Student: A histidine on one strand of this target meets both a loop and the framework of the starting nanobody. The target is a CheY-like receiver protein from Bacillales.

Target sequence: MAIAVVVNDEGIVTPIVEGTILRIIQQDHSVEDLRNPALDLTEGRRGATLRKAIELGATTFVAPPETFCELSYKKAQEEQISFINIPANQSFAQVAEQLKSGTIQQSNELPADEVVASAPVTK

Starting nanobody: DVQLVESGGGLVQPGGSLRLSCAYSGSTSIILIVDWYRQAPGKERELVAGILMLFPNSADSTNYADSVKGRFTISRDSAKNTVYLQMNSLKPEDTAVYYCNAIAAGPARLERYWGQGTQVTVSS

How do they fit together?

Tutor: That is target His29, numbering each chain sequentially rather than by an antibody scheme. Binder Ile33, Ser61 and Asn63 contact it. CDR2 lies against target Leu99 and Lys100, while CDR3 reaches Arg23, Val31 and Phe92. All structures and binding effects here are computed, not measured.

Student: Tell me whether changing binder Ile33 to Leu affects binding.

Tutor: It seems to: predicted binding weakens sharply. Ile33, in CDR1, rests against target His29 and Val31, whereas the leucine variant has no reliable bound arrangement. Both side chains are hydrophobic and equal in size, so shape probably matters here. The starting design remains the running best.

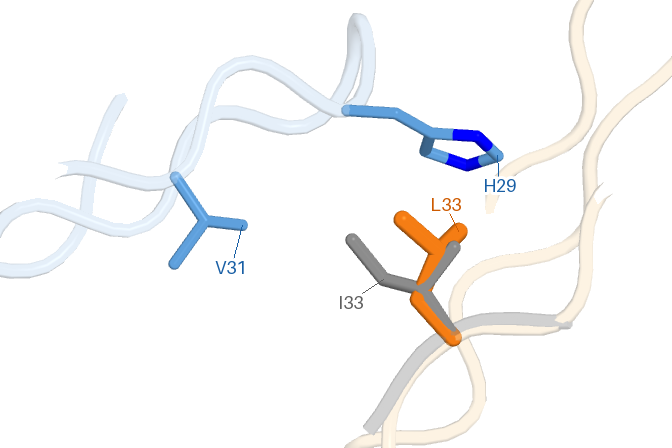
Ile33 to Leu is overlaid on the earlier pose near target His29 and Val31, with the old side chain gray, the new one orange and target residues blue. Only one of the repeated predictions is pictured each time, with dashes for its possible hydrogen bonds; a bond that most other predictions lack is treated as absent in the text.

Student: Is the variant combining Leu32 to Ile, Ile51 to Gln and Pro107 to Leu an upgrade or a downgrade?

Tutor: A predicted upgrade. In CDR1, position 32 trades packing against target Phe92 for glancing contact with Ile25, Phe92 and Ala96. Position 51 in CDR2 still grazes target His29, and 107 in CDR3 still skims Glu10 and Gly11. Binder Ser61 gains a hydrogen bond to His29, while Asn63 stops packing there. This round cannot credit any one substitution, and all three carry forward.

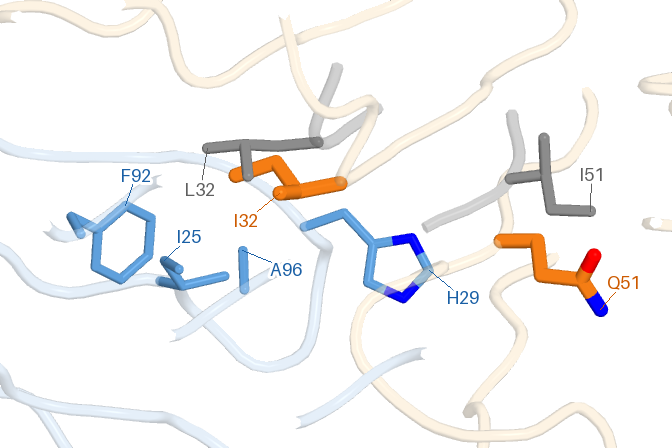
Leu32 to Ile and Ile51 to Gln appear with target Ile25, His29, Phe92 and Ala96.

Student: So if I introduce Gly50 to Asp, Ile103 to Leu and Leu107 to Phe, does binding go down?

Tutor: Yes, it is predicted to drop steeply. Beforehand, binder Gly50 and Ile103 brush the target's His29 region, and Leu107 its Glu10 loop. Afterwards no convincing complex emerges. Adding bulk and charge at the glycine could be responsible, but so could the other substitutions. None is kept.

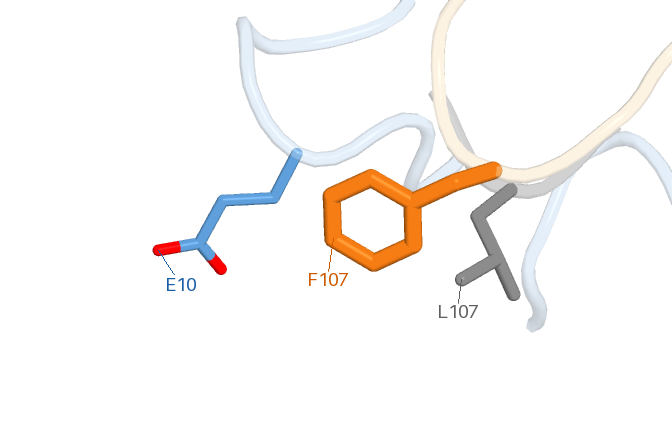
Leu107 to Phe is shown beside target Glu10.

Student: How is the favourability of binding affected by Leu110 to Asp?

Tutor: It goes far down in the prediction. This CDR3 leucine nestles against target Arg23, Val31 and Phe92, and with aspartate the binder cannot be placed reliably. Despite the nearby arginine, the patch is largely nonpolar and probably cannot repay the cost of stripping water from a carboxylate. Leucine stays.

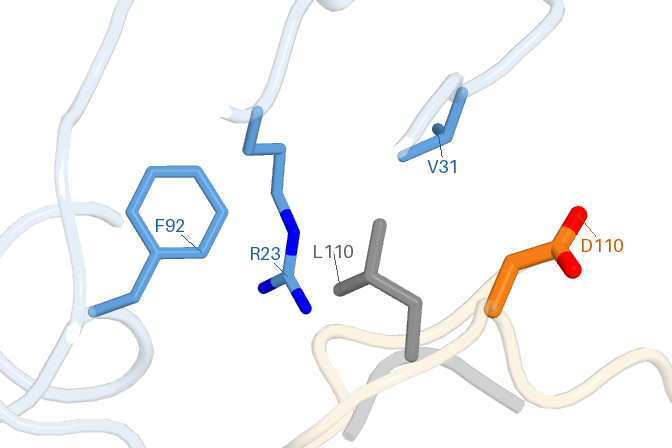
Leu110 to Asp is shown with target Arg23, Val31 and Phe92.

Student: What is the expected outcome of Met53 to Glu?

Tutor: Probably improved binding. Methionine at this CDR2 position only grazes target Lys100, while glutamate settles against it. Their opposite charges may help, though no salt bridge appears. Binder Phe55 also gains contact with target Gln106, while hydrogen bonds from binder Leu54 to Lys100 and Ser61 to His29 are lost. Glu53 joins the running best.

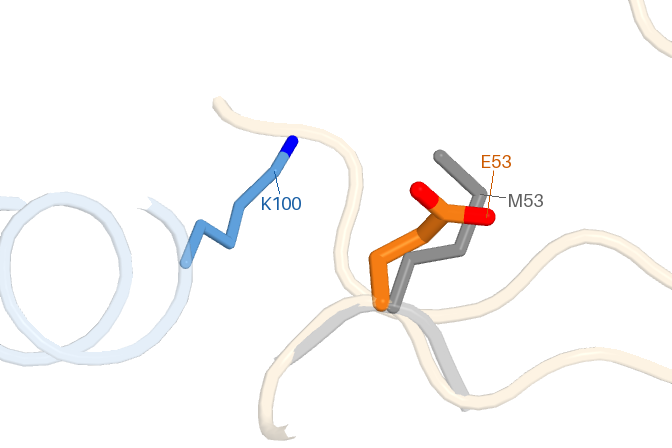
Met53 to Glu appears beside target Lys100.

Student: Tell me whether Ile103 to Val affects binding.

Tutor: It seems to: modelled binding improves. Ile103 in CDR3 leans on target Val31, but valine makes no lasting target contact. Elsewhere, binder Asp35 gains packing against His29 and Leu110 against Ile25, while binder Leu52 shifts from His29 to Met1 and Ile30 leaves Ala93. The smaller side chain may let its neighbours settle better. Val103 is kept.

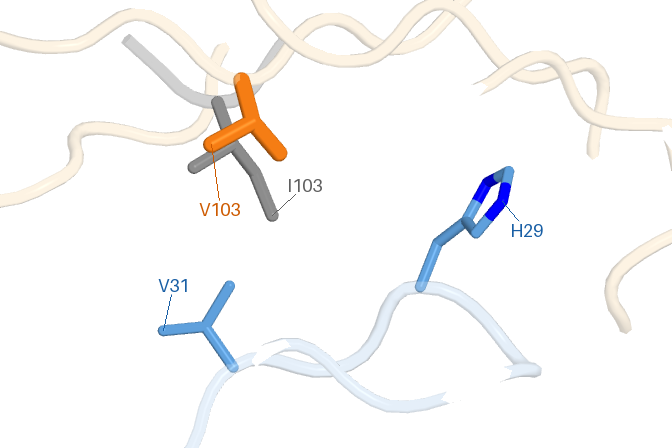
Ile103 to Val is shown with target His29 and Val31.

Student: Is changing Gln51 to Ile, its original identity, an upgrade or a downgrade?

Tutor: A large predicted downgrade. Either residue only brushes target His29, so direct contact does not explain it. Binder Glu53 gains a salt bridge to Lys100 and Leu52 returns from Met1 to His29, but Phe55 loses target Leu99 and Arg112 loses its hydrogen bond to the His29 backbone. Glutamine may help position the surrounding loops, and it stays.

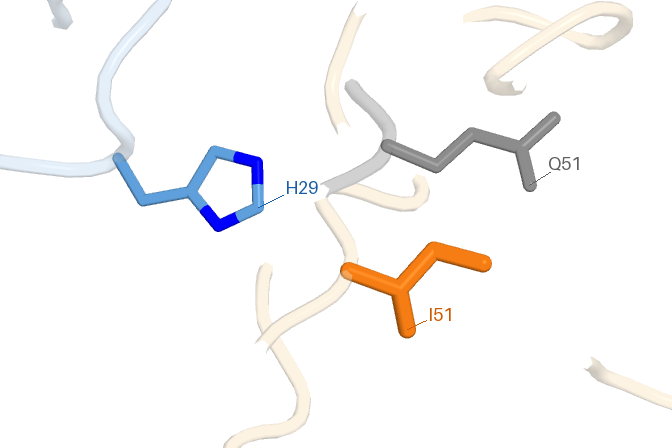
Gln51 to Ile appears beside target His29.

Student: If I introduce Ala108 to Gln, does binding go down?

Tutor: No, predicted binding holds about steady. Both residues at this CDR3 position lie against target Glu10 and hydrogen-bond to Arg23 through their backbone. The longer side chain apparently adds little, and the running best retains alanine.

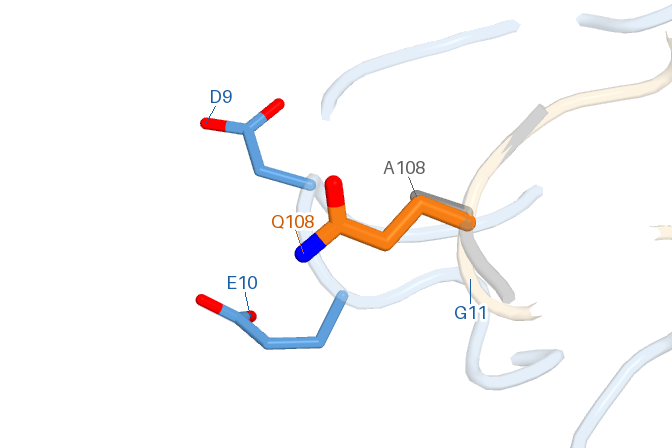
Ala108 to Gln is shown with target Asp9, Glu10 and Gly11.

Student: How does Ile31 to Gln affect the favourability of binding?

Tutor: Computed favourability falls greatly. Ile31 in CDR1 makes a backbone hydrogen bond to target Lys100, and the variant has no dependable docking position. Glutamine has the same backbone, so that bond alone is no explanation. Perhaps the branched, nonpolar side chain supports the loop's shape. Isoleucine remains.

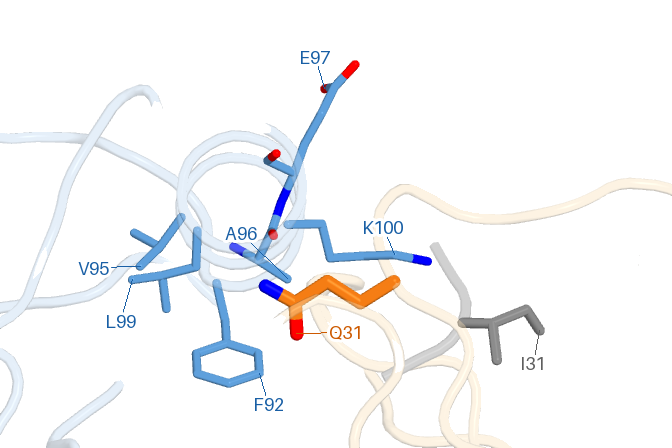
Ile31 to Gln is overlaid on the earlier pose near target Phe92, Ala96, Glu97 and Lys100.

Student: What should I expect from Gly50 to Leu, Leu54 to Glu and Leu107 to Asn together?

Tutor: Probably much diminished binding, with no trustworthy complex predicted. Binder Leu54 in CDR2 sits on target Ala96 and Leu99, a nonpolar helix surface that would plausibly resist a charge. Gly50 and Leu107 make only light contact, but the other round replacing Gly50 also fares badly, so the cause is unresolved. All three are discarded.

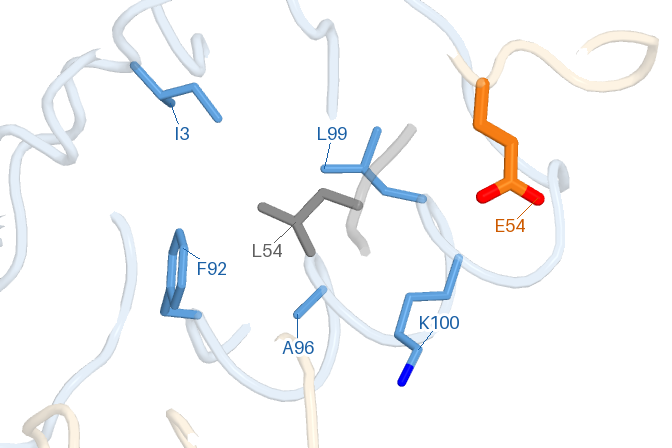
Leu54 to Glu is overlaid on the earlier pose near target Ala96, Leu99 and Lys100.

Student: Tell me whether Ser58 to Gly makes a difference.

Tutor: It seems to: predicted binding weakens. Ser58 in CDR2 just reaches target Met1, and glycine has no stable contact. Binder Leu54 regains its backbone hydrogen bond with Lys100, but binder Ile30, Glu53 and Phe55 lose packing against Glu97, Lys100 and Ile3 respectively. Glycine's flexibility may loosen the loop, and serine stays.

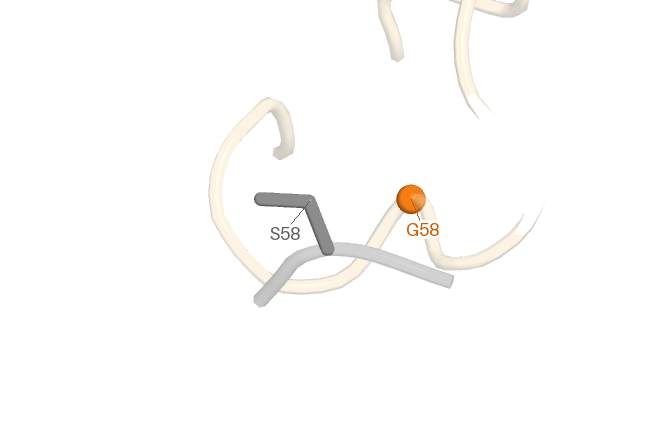
Ser58 to Gly is shown with the old binder laid onto the new pose.

Student: Is Phe55 to Tyr an upgrade or a downgrade?

Tutor: A severe downgrade, as modelled. Phe55 in CDR2 fits among target Met1, Ile3, Ile84, Leu99 and Gln106, while tyrosine keeps only Met1 and Ile3. Binder Leu52 also loses Met1, and Leu54 takes over from Leu110 at target Ile25. The added hydroxyl is probably too bulky or polar for this mostly hydrophobic pocket. Phenylalanine is retained.

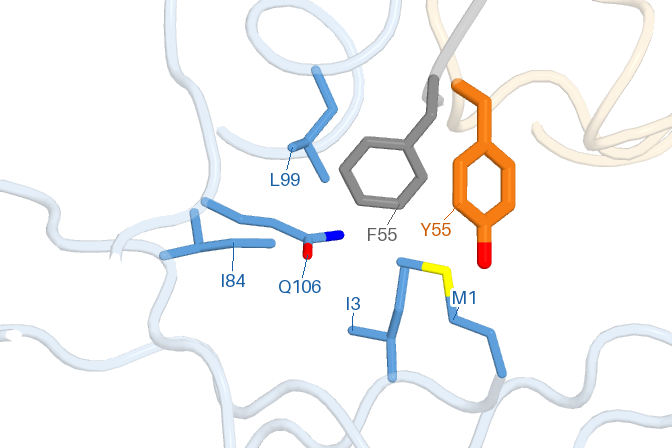
Phe55 to Tyr appears with target Met1, Ile3, Ile84, Leu99 and Gln106.

Student: So with Ile30 to Thr, does binding go down?

Tutor: No, it is expected to stay roughly level. Ile30 in CDR1 rests on target Ala96 and Glu97, whereas threonine merely skims Lys100. That packing therefore seems dispensable, though the running best keeps isoleucine.

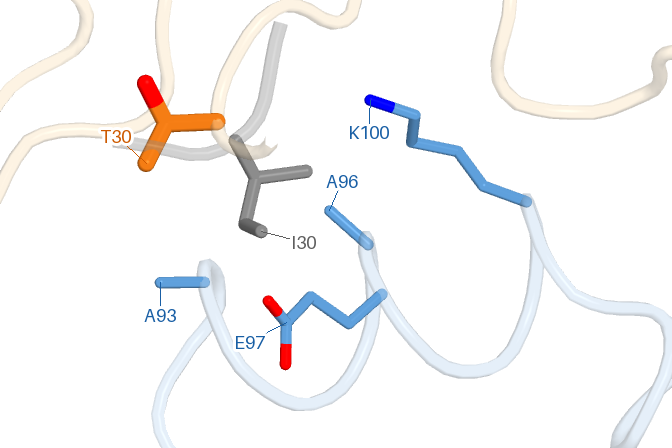
Ile30 to Thr is shown with target Ala93, Ala96, Glu97 and Lys100.

Student: How is the favourability of binding affected by Leu110 to Trp?

Tutor: It is essentially unaffected in the prediction. Leucine now contacts target Arg23, Ile25, Val31 and Phe92. Tryptophan keeps Arg23 and Val31 and adds a hydrogen bond to target Asp33, while binder Ala105 loses Ala93 and Ala108 loses its bond to Arg23. The gains and losses may cancel, and leucine stays.

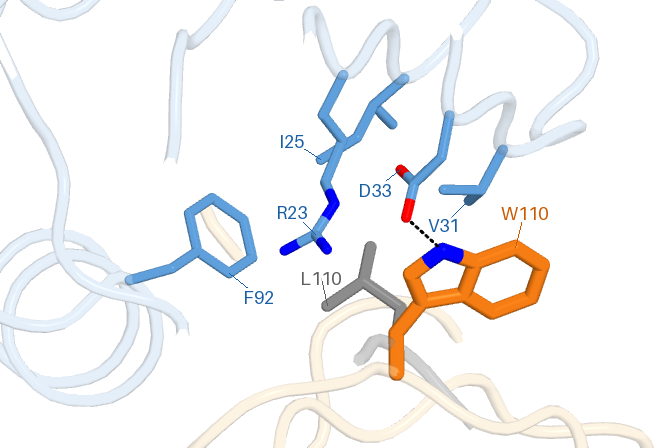
Leu110 to Trp appears with target Arg23, Ile25, Val31, Asp33 and Phe92.

Student: What is the expected outcome of Ile33 to Val?

Tutor: Probably greatly diminished binding. Valine still meets target His29, but binder Asp35, Leu52 and Glu53 lose packing against His29, Met1 and Lys100 respectively. Binder Ile32 gains Phe92 and Leu54 regains its backbone bond with Lys100, apparently without compensating. Since leucine also fares poorly, isoleucine's exact shape may set how the binder sits, and it is kept.

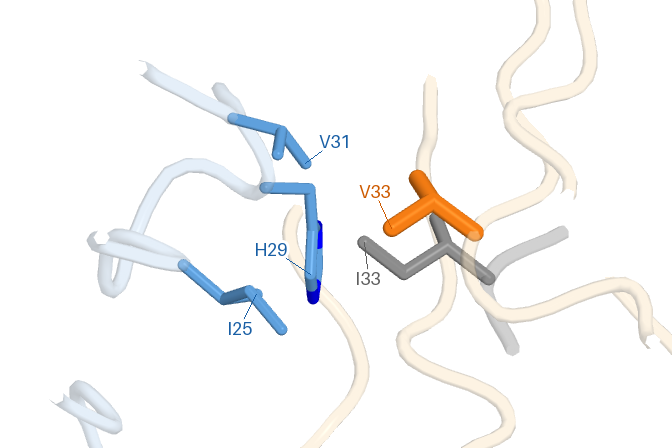
Ile33 to Val is shown with target Ile25, His29 and Val31.

Student: Which design is best overall?

Tutor: The one carrying Leu32 to Ile, Ile51 to Gln, Met53 to Glu, Ile103 to Val and Pro107 to Leu. It is predicted to bind far better than the start, with a confidently modelled interface.

Final sequence: DVQLVESGGGLVQPGGSLRLSCAYSGSTSIIIIVDWYRQAPGKERELVAGQLELFPNSADSTNYADSVKGRFTISRDSAKNTVYLQMNSLKPEDTAVYYCNAVAAGLARLERYWGQGTQVTVSS

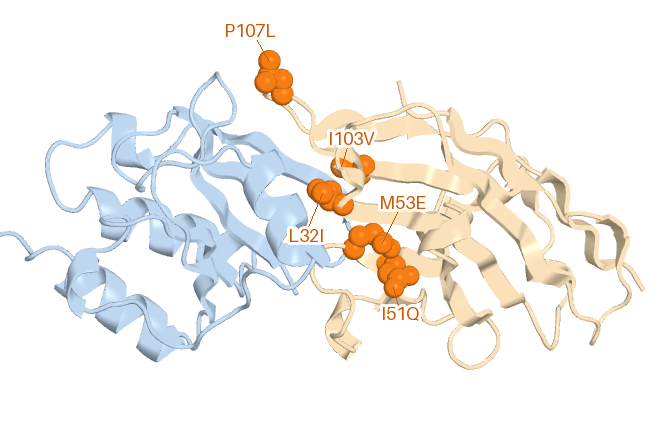
The whole final complex shows the target in pale blue, the binder in pale orange and side chains that differ from the start as orange spheres.

Student: What does this target want from a binder?

Tutor: The predictions favour well-fitted hydrophobic side chains: binder Phe55 in the pocket around target Ile3, Ile84 and Leu99, Ile33 against His29, and leucine or tryptophan at 110 over Arg23 and Val31. Binder Leu54 covers Ala96 and Leu99, though no round tests it alone.

Around these, they favour binder Glu53 beside target Lys100 and the smaller valine at 103, along with Ile31, Gln51 and Ser58, whose side chains may act indirectly. Positions 30 and 108 tolerate the polar replacements tried. The predictions argue against aspartate at 110, tyrosine at 55, glutamine at 31, isoleucine at 51, glycine at 58, and even the conservative leucine or valine at 33.